Substitutions in a nanobody against a DUF1364 protein

The target is a DUF1364 domain-containing protein from Ralstonia mannitolilytica: MTYRDRKLLSVIHELPCMNCGIHGMTQAAHRNEGKGMGIKTSDALVAALCVDCHRELDSGKNWLREERRDFWNRMYVKTMQQLIERGLIEVAK

The starting binder is a 126-residue nanobody: QVQLVESGGGLVQPGGSLRLSCAASGSNFALRNFGWYRQAPGKQRELVAHIGGNGRTEYADSVKGRFTISRDNAKNTVYLQMNSLKPEDTAVYYCNEYEIEYFDPNDNPVIRIRSWGQGTQVTVSS

A model of the two together, with the target as the first chain:
């Protein structure tokens, strides 16, 4: 019962990278913590990160698990704020 | 938090060059965003240059074409190459780490400084 939302993922591409600010290369970076092997977490748990920042988060060396989680969480908070404040998502009626 | 240590400051003649270094401790250097700021006596600390995790750079108008910010992810070090130095470049230079806190309605990033180095003095004496 994992939430999937193609429209949400597509609007993530419109955002700048929450880490470095680059436009035009943003991906939906799913939360990796708490998922089973090979299964992505909910589409509601995505951070807007460019290709390079996303790759470094996923494949970078010298991360403690908690540091990786903390970084993703900070990017997620910023992503949600931007989605709402830009009117890309809103409370349903 | 990352700890930042600046070095490479000194006394230099007008027209000369100097390279500042900022050694960053901690993990995730490649994802972190860094900047150089400066503060002349009696003045507010001002931006000199930013460099993002992706290597994109931004400069204050007063230093464009003369200063170059760069990073070496293998050495966990940020650099400021300063050429064609002028007396008005005299200041304490600070390295910092910043994050983009949000984007304003015009899509401009608003940053928050996470940590500062202790500073290194640059003196350009005529």
């Amino acid at each position: 019962m994992t939430y999937r939302d193609r429209k949400l993922l597509s609007v993530i591409h419109e955002l700048p990278c929450m880490n470095c600010g680059i436009h035009g290369m943003t991906q939906a970076a799913h939360r990796n913590e708490g998922k089973g092997m090979g299964i992505k977490t909910s589409d509601a748990l995505v951070a807007a990160l460019c290709v390079d920042c996303h790759r470094e988060l996923d494949s970078g060396k010298n991360w403690l698990r908690e540091e990786r989680r903390d970084f993703w969480n900070r990017m997620y908070v910023k992503t949600m704020q931007q989605l709402i404040e830009r009117g890309l998502i809103e409370v349903a009626k | 938090q990352v700890q930042l240590v600046e070095s490479g400051g000194g006394l230099v003649q007008p027209g000369g060059s100097l390279r500042l270094s900022c050694a960053a401790s901690g993990s995730n250097f490649a994802l972190r965003n860094f900047g150089w700021y400066r503060q002349a006596p009696g003045k507010q600390r001002e931006l000199v240059a930013h460099i993002g995790g992706n290597g994109r750079t931004e400069y204050a108008d007063s230093v464009k074409g003369r200063f170059t910010i760069s990073r070496d992810n293998a050495k966990n070090t940020v650099y400021l190459q300063m050429n064609s130095l002028k007396p008005e470049d005299t200041a304490v230079y600070y390295c910092n780490e910043y994050e983009i806190e949000y984007f304003d309605p015009n899509d401009n990033p608003v940053i928050r400084i996470r940590s500062w180095g202790q500073g290194t003095q640059v003196t350009v004496s005529s």

The site combines target loop residues P16 to H23 and N62 to L64 with helical residues including C53, E56, E67, F71, R74, K78 and R86. The binder's CDR1 lies by target E56, W63 and E67, its CDR2 by target C20, and its CDR3 along the first loop and the basic helical residues. Numbering is sequential along each chain and follows no antibody scheme.

All structures and binding outcomes here are computed, not measured. Each design is made from the parent sequence, meaning the best one so far.

Binder Y102 grazes target Q81 and Q82, while binder D107 hydrogen-bonds to target H23 and forms a salt bridge with R86. Were the binder to carry Y102L/D107L, how would it fare? It is predicted to do worse than the parent sequence. L107 rests against target P16, H23 and R86 and has a backbone hydrogen bond with H23, while L102 finds no lasting partner. Losing the salt bridge is a plausible cost, though the two substitutions cannot be separated.

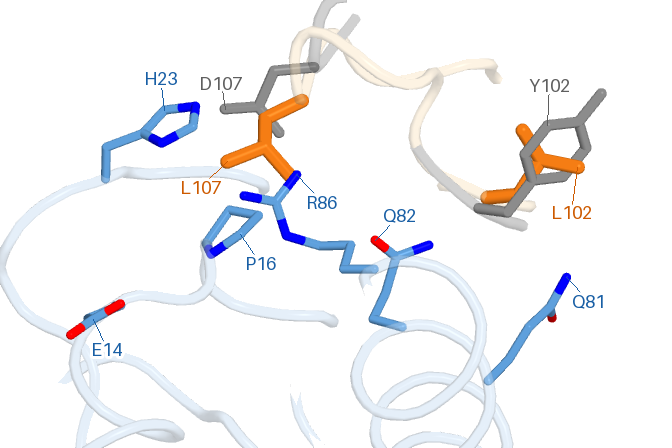
Y102L/D107L, with old side chains in gray, new ones in orange, and target residues including P16, H23, Q82 and R86 in blue. These views use one predicted model apiece and draw its polar contacts as dashes; only those that persist from model to model count as bonds in the text.

Binder N28 lies against target W63. Should we expect N28P to boost binding? No, expect about the same. Proline keeps that contact and reaches target E67, but binder S27 loses its hydrogen bond to E67, so gain and loss may cancel. The parent sequence stays.

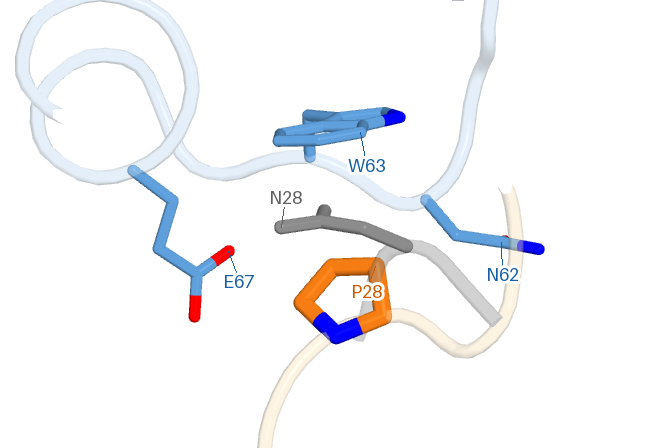
N28P beside target N62, W63 and E67.

Binder I100 touches target C20 and makes a backbone hydrogen bond to target K78. Does I100F give the target a stronger partner? No, a weaker one is predicted. The ring keeps both contacts and adds target N19, while binder Y102 gains target Q81 and E85. These extra contacts do not explain the decline.

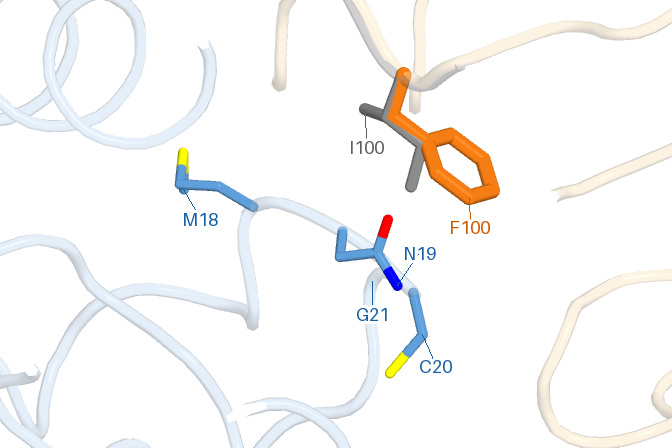
I100F beside target M18, N19, C20 and G21.

Binder I100 therefore still sits on target C20, with binder Y102 skimming target Q81 and Q82. How would I100V/Y102M compare with the parent sequence? The prediction is worse. Valine retains target C20 and the backbone bond to K78, and methionine makes no stable contact. Being one carbon shorter, valine may fill the space less well, but either substitution could be responsible.

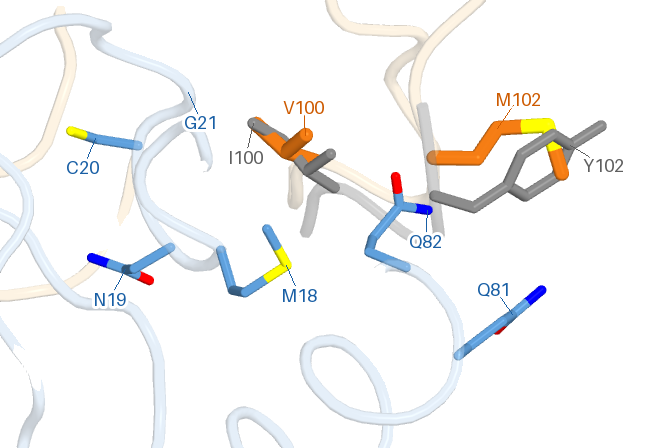
I100V/Y102M with target M18 to G21, Q81 and Q82.

Binder N28 meets target W63, and binder E101 only brushes target K78. Should N28W/E101W improve binding? No, expect a decline. W28 lies against target W63 and E67 and hydrogen-bonds to the latter, while W101 remains marginal. The contacts offer no clear cause, although two large rings may be hard to accommodate.

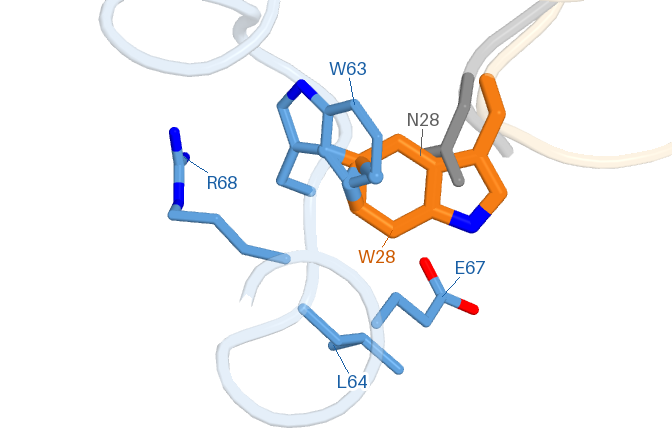
N28W near target W63, L64, E67 and R68.

Binder S27 hydrogen-bonds to target E67. Binder L31 nestles among target C53, E56, W63 and F71, with a backbone bond to N19. Does S27M/L31N make a stronger partner? No, a far weaker one is predicted. M27 loses the hydrogen bond, and N31 loses target C53 while keeping the rest. A polar amide probably suits this largely hydrophobic pocket poorly, since burying it means giving up water, but S27M may share the blame.

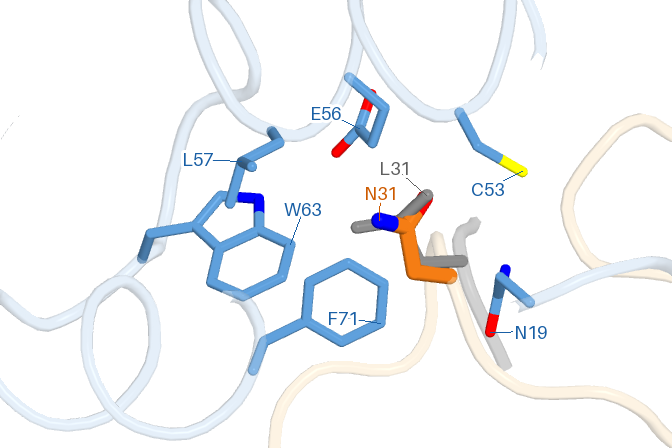
L31N among target N19, C53, E56, W63 and F71.

Binder G53, in CDR2, scarcely reaches target C20. Were the binder to carry G53S, how would it fare? It is predicted to do better. Serine adds a hydrogen bond to target N19, which binder L31 and N33 already engage. A small polar side chain seems to extend that network without crowding it. G53S joins the parent sequence.

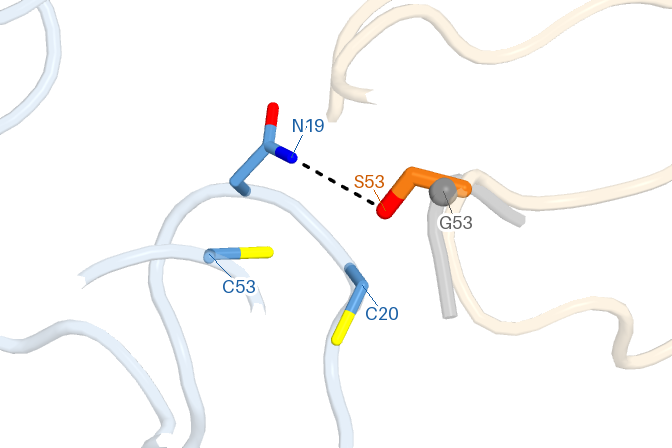
G53S beside target N19, C20 and C53.

Binder S27 now hydrogen-bonds to target E67 and the N62 backbone, and binder N33 bonds to the backbone of target N19. Should we expect a boost from S27R/N33L? No, expect little change. R27 forms a salt bridge with target E67 and touches N62 and L64, and binder N28 also bonds to E67. However, L33 hardly reaches target N19, binder S53 loses its bond there, and binder N54 leaves target C20. Gains on one patch may offset losses on the other, and neither substitution is kept.

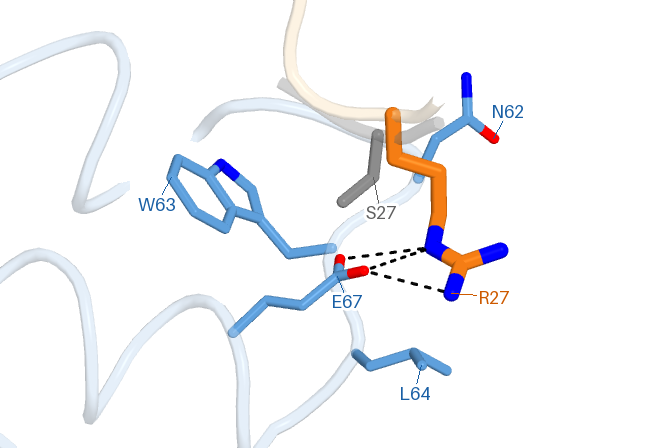
S27R near target N62, W63, L64 and E67.

Binder I100 still contacts target C20 and K78. With S53 present, does I100F make a stronger partner? No, the prediction is again weaker. Phenylalanine spreads across target N19, C20 and G21 and keeps the backbone bond. The repeat suggests that shape matters more here than how much of the loop is touched.

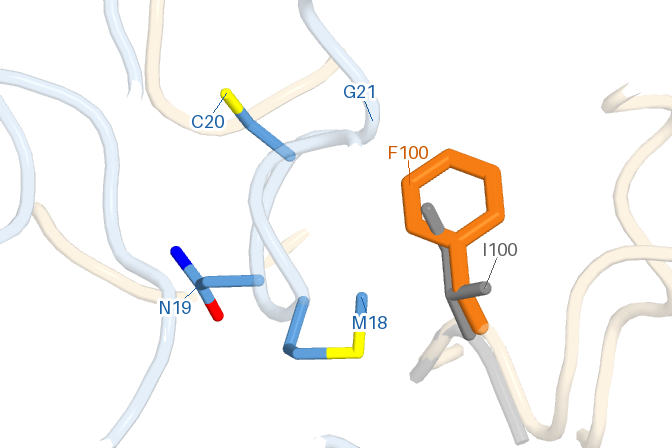
I100F against target M18 to G21.

Binder L31 occupies the pocket formed by target C53, E56, W63 and F71. How would L31I fare against the parent sequence? It is predicted to be on par. Isoleucine keeps the same neighbors and the backbone bond to target N19, as seems reasonable for an equally sized hydrophobic residue. Leucine is retained.

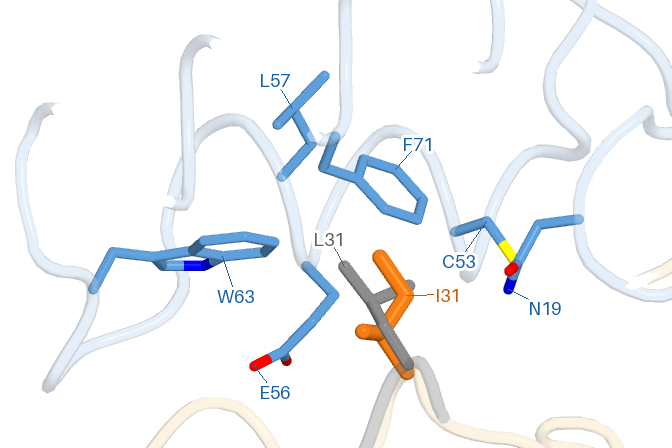
L31I among target N19, C53, E56, W63 and F71.

Binder I100 has its side chain on target C20 and its backbone bonded to target K78. Should I100D boost binding? No, expect a steep decline. No reliable bound arrangement emerges, so new contacts cannot be described. Aspartate presumably puts a charge where a nonpolar surface is needed, despite the nearby lysine.

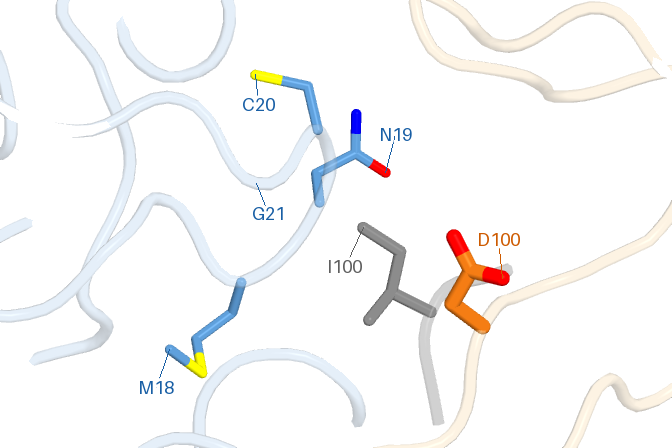
I100D with target M18, N19, C20 and G21.

Binder S27 bonds to target N62 and E67, and binder A30 touches target E56. Does S27G/A30L give the target a stronger partner? Yes, a stronger one is predicted. G27 bonds to target E67 through its backbone, L30 lies on target E56, and binder N28 now touches and hydrogen-bonds to E56 as well. Glycine may let CDR1 settle differently while leucine covers more surface, but neither can be credited alone. Both enter the parent sequence.

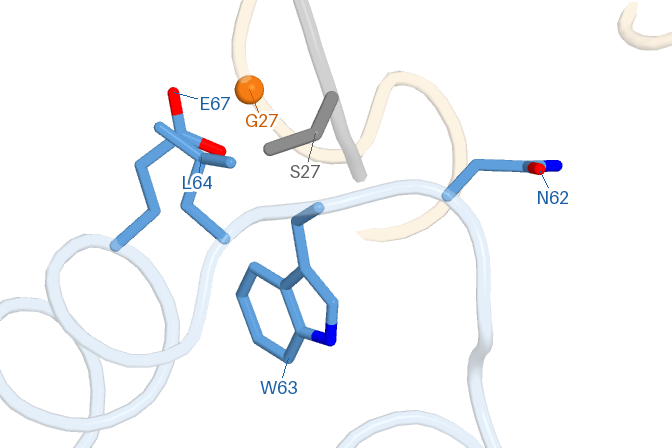
S27G near target N62, W63, L64 and E67.

Binder R114 sits close to target R74, another positive charge. Were the binder to carry R114G, how would it fare? The prediction is worse. Glycine has no persistent target contact, binder G27 loses its bond to target E67, and binder E99 gains packing against target K78. Any relief from repulsion may be outweighed by a more flexible CDR3, which the contacts alone cannot establish.

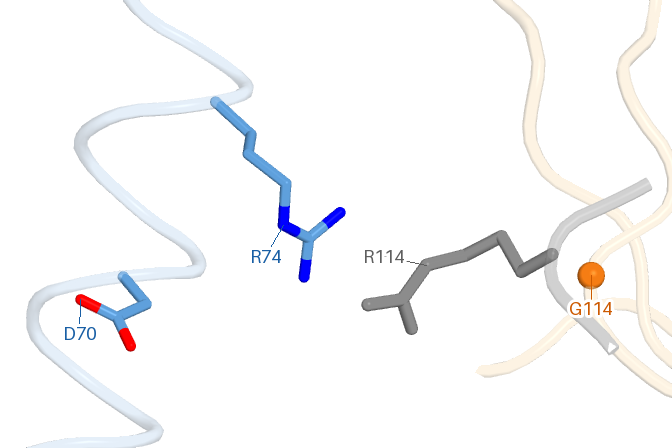
R114G opposite target D70 and R74.

Binder N28 hydrogen-bonds to target E56 and touches W63, while binder S53 bonds to target N19. Should we expect N28T/S53G to help binding? No, expect a decline. Both hydrogen bonds disappear, although T28 keeps target W63 and makes a backbone bond to E67. Undoing the favorable serine probably contributes, leaving threonine's share uncertain.

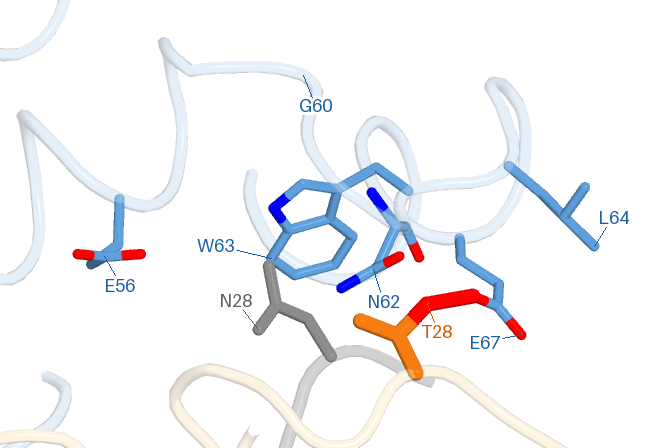
N28T near target E56, N62, W63 and E67.

Binder I100 continues to rest on target C20. Does I100W make a stronger partner? No, a weaker one is expected. Tryptophan preserves the backbone bond to target K78 but loses C20, and binder D107 loses its salt bridge to target R86. The bulky ring may displace the surrounding part of CDR3.

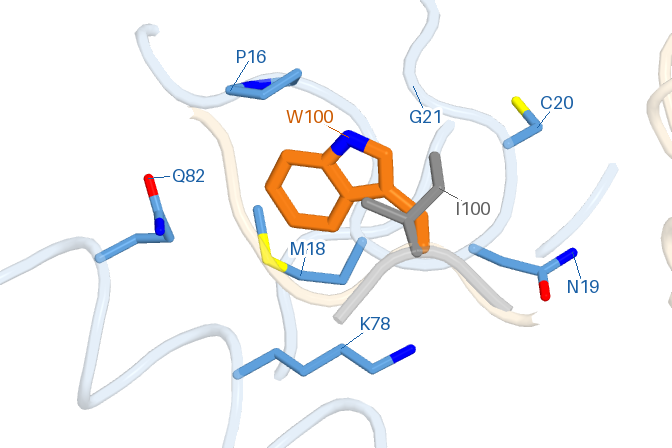
I100W with target P16, M18 to G21, K78 and Q82.

Binder L31, now preceded by G27 and L30, still sits among target C53, E56, W63 and F71. How would L31I fare in this parent sequence? It is predicted to do better, and it is carried forward. Its own contacts are unchanged, but its neighbors shift. Binder R32 gains a salt bridge to target E67, and binder N28 takes over the backbone bond to E67 from G27 while trading packing on target E56 for N62. Isoleucine branches close to the backbone and may steer the altered loop, which would explain why the same substitution was neutral earlier.

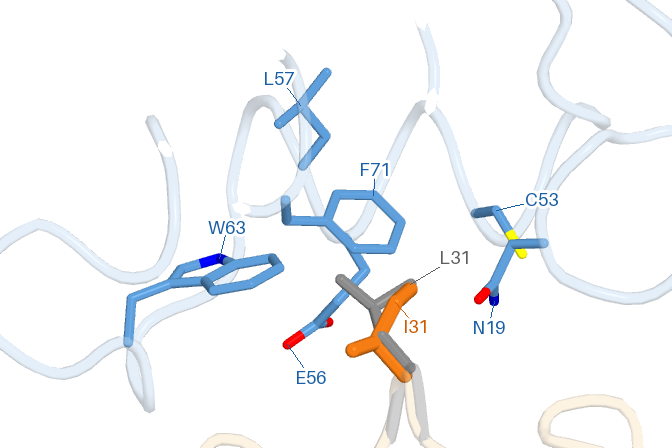
L31I surrounded by target C53, E56, L57, W63 and F71.

Binder N28 now bonds to target E56 and E67 and touches N62 and W63, while binder L30 lies on target E56. Should N28F/L30Y boost binding? No, expect a large decline. F28 touches target W63 and E67 without either hydrogen bond, Y30 stays on E56, and binder R32 loses its salt bridge. Together the rings appear to disrupt the polar network of CDR1.

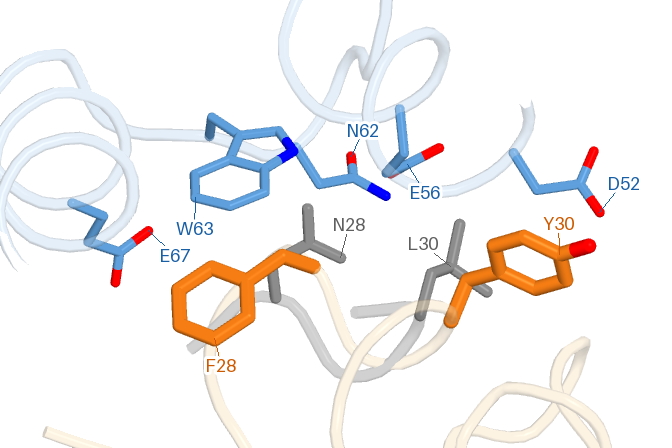
N28F/L30Y near target D52, E56, N62, W63 and E67.

The best design overall carries S27G/A30L/L31I/G53S and is predicted to bind far better than the start, with a confidently modelled interface: QVQLVESGGGLVQPGGSLRLSCAASGGNFLIRNFGWYRQAPGKQRELVAHIGSNGRTEYADSVKGRFTISRDNAKNTVYLQMNSLKPEDTAVYYCNEYEIEYFDPNDNPVIRIRSWGQGTQVTVSS

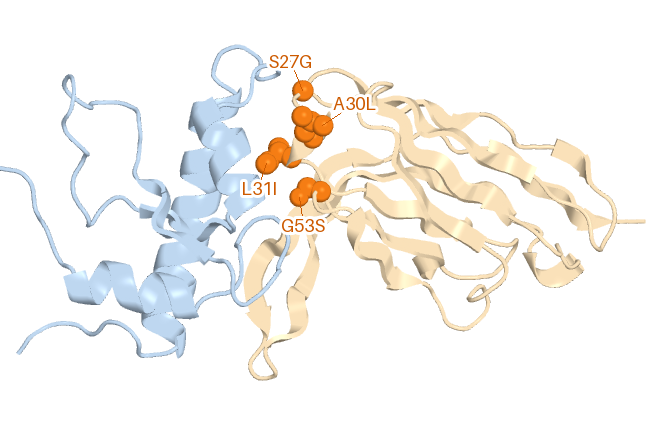
The final complex, with the target in pale blue, the binder in pale orange, and side chains that differ from the start as orange spheres.

In CDR1, the predictions favor an aliphatic residue at binder position 31 for the pocket of target C53, E56, W63 and F71, with isoleucine preferred once G27 and L30 are present. Around it, binder N28 and R32 supply polar partners for target E56 and E67. Binder N33 and the small hydroxyl side chain of S53 hold target N19 by hydrogen bonds, while binder N54 covers target C20.

In CDR3, the predictions favor isoleucine at position 100 against target C20. Binder F103, never varied, covers target P16, M18, G21 and Q82. Acidic residues meet the target's basic ones, with binder E99 pairing with R74 and K78 and binder D107 with R86. The predictions argue against aromatic residues or aspartate at 100 and glycine at 114. Less certainly, because they came with other substitutions, they also disfavor large rings at 28, a polar residue at 31 and loss of the acid at 107.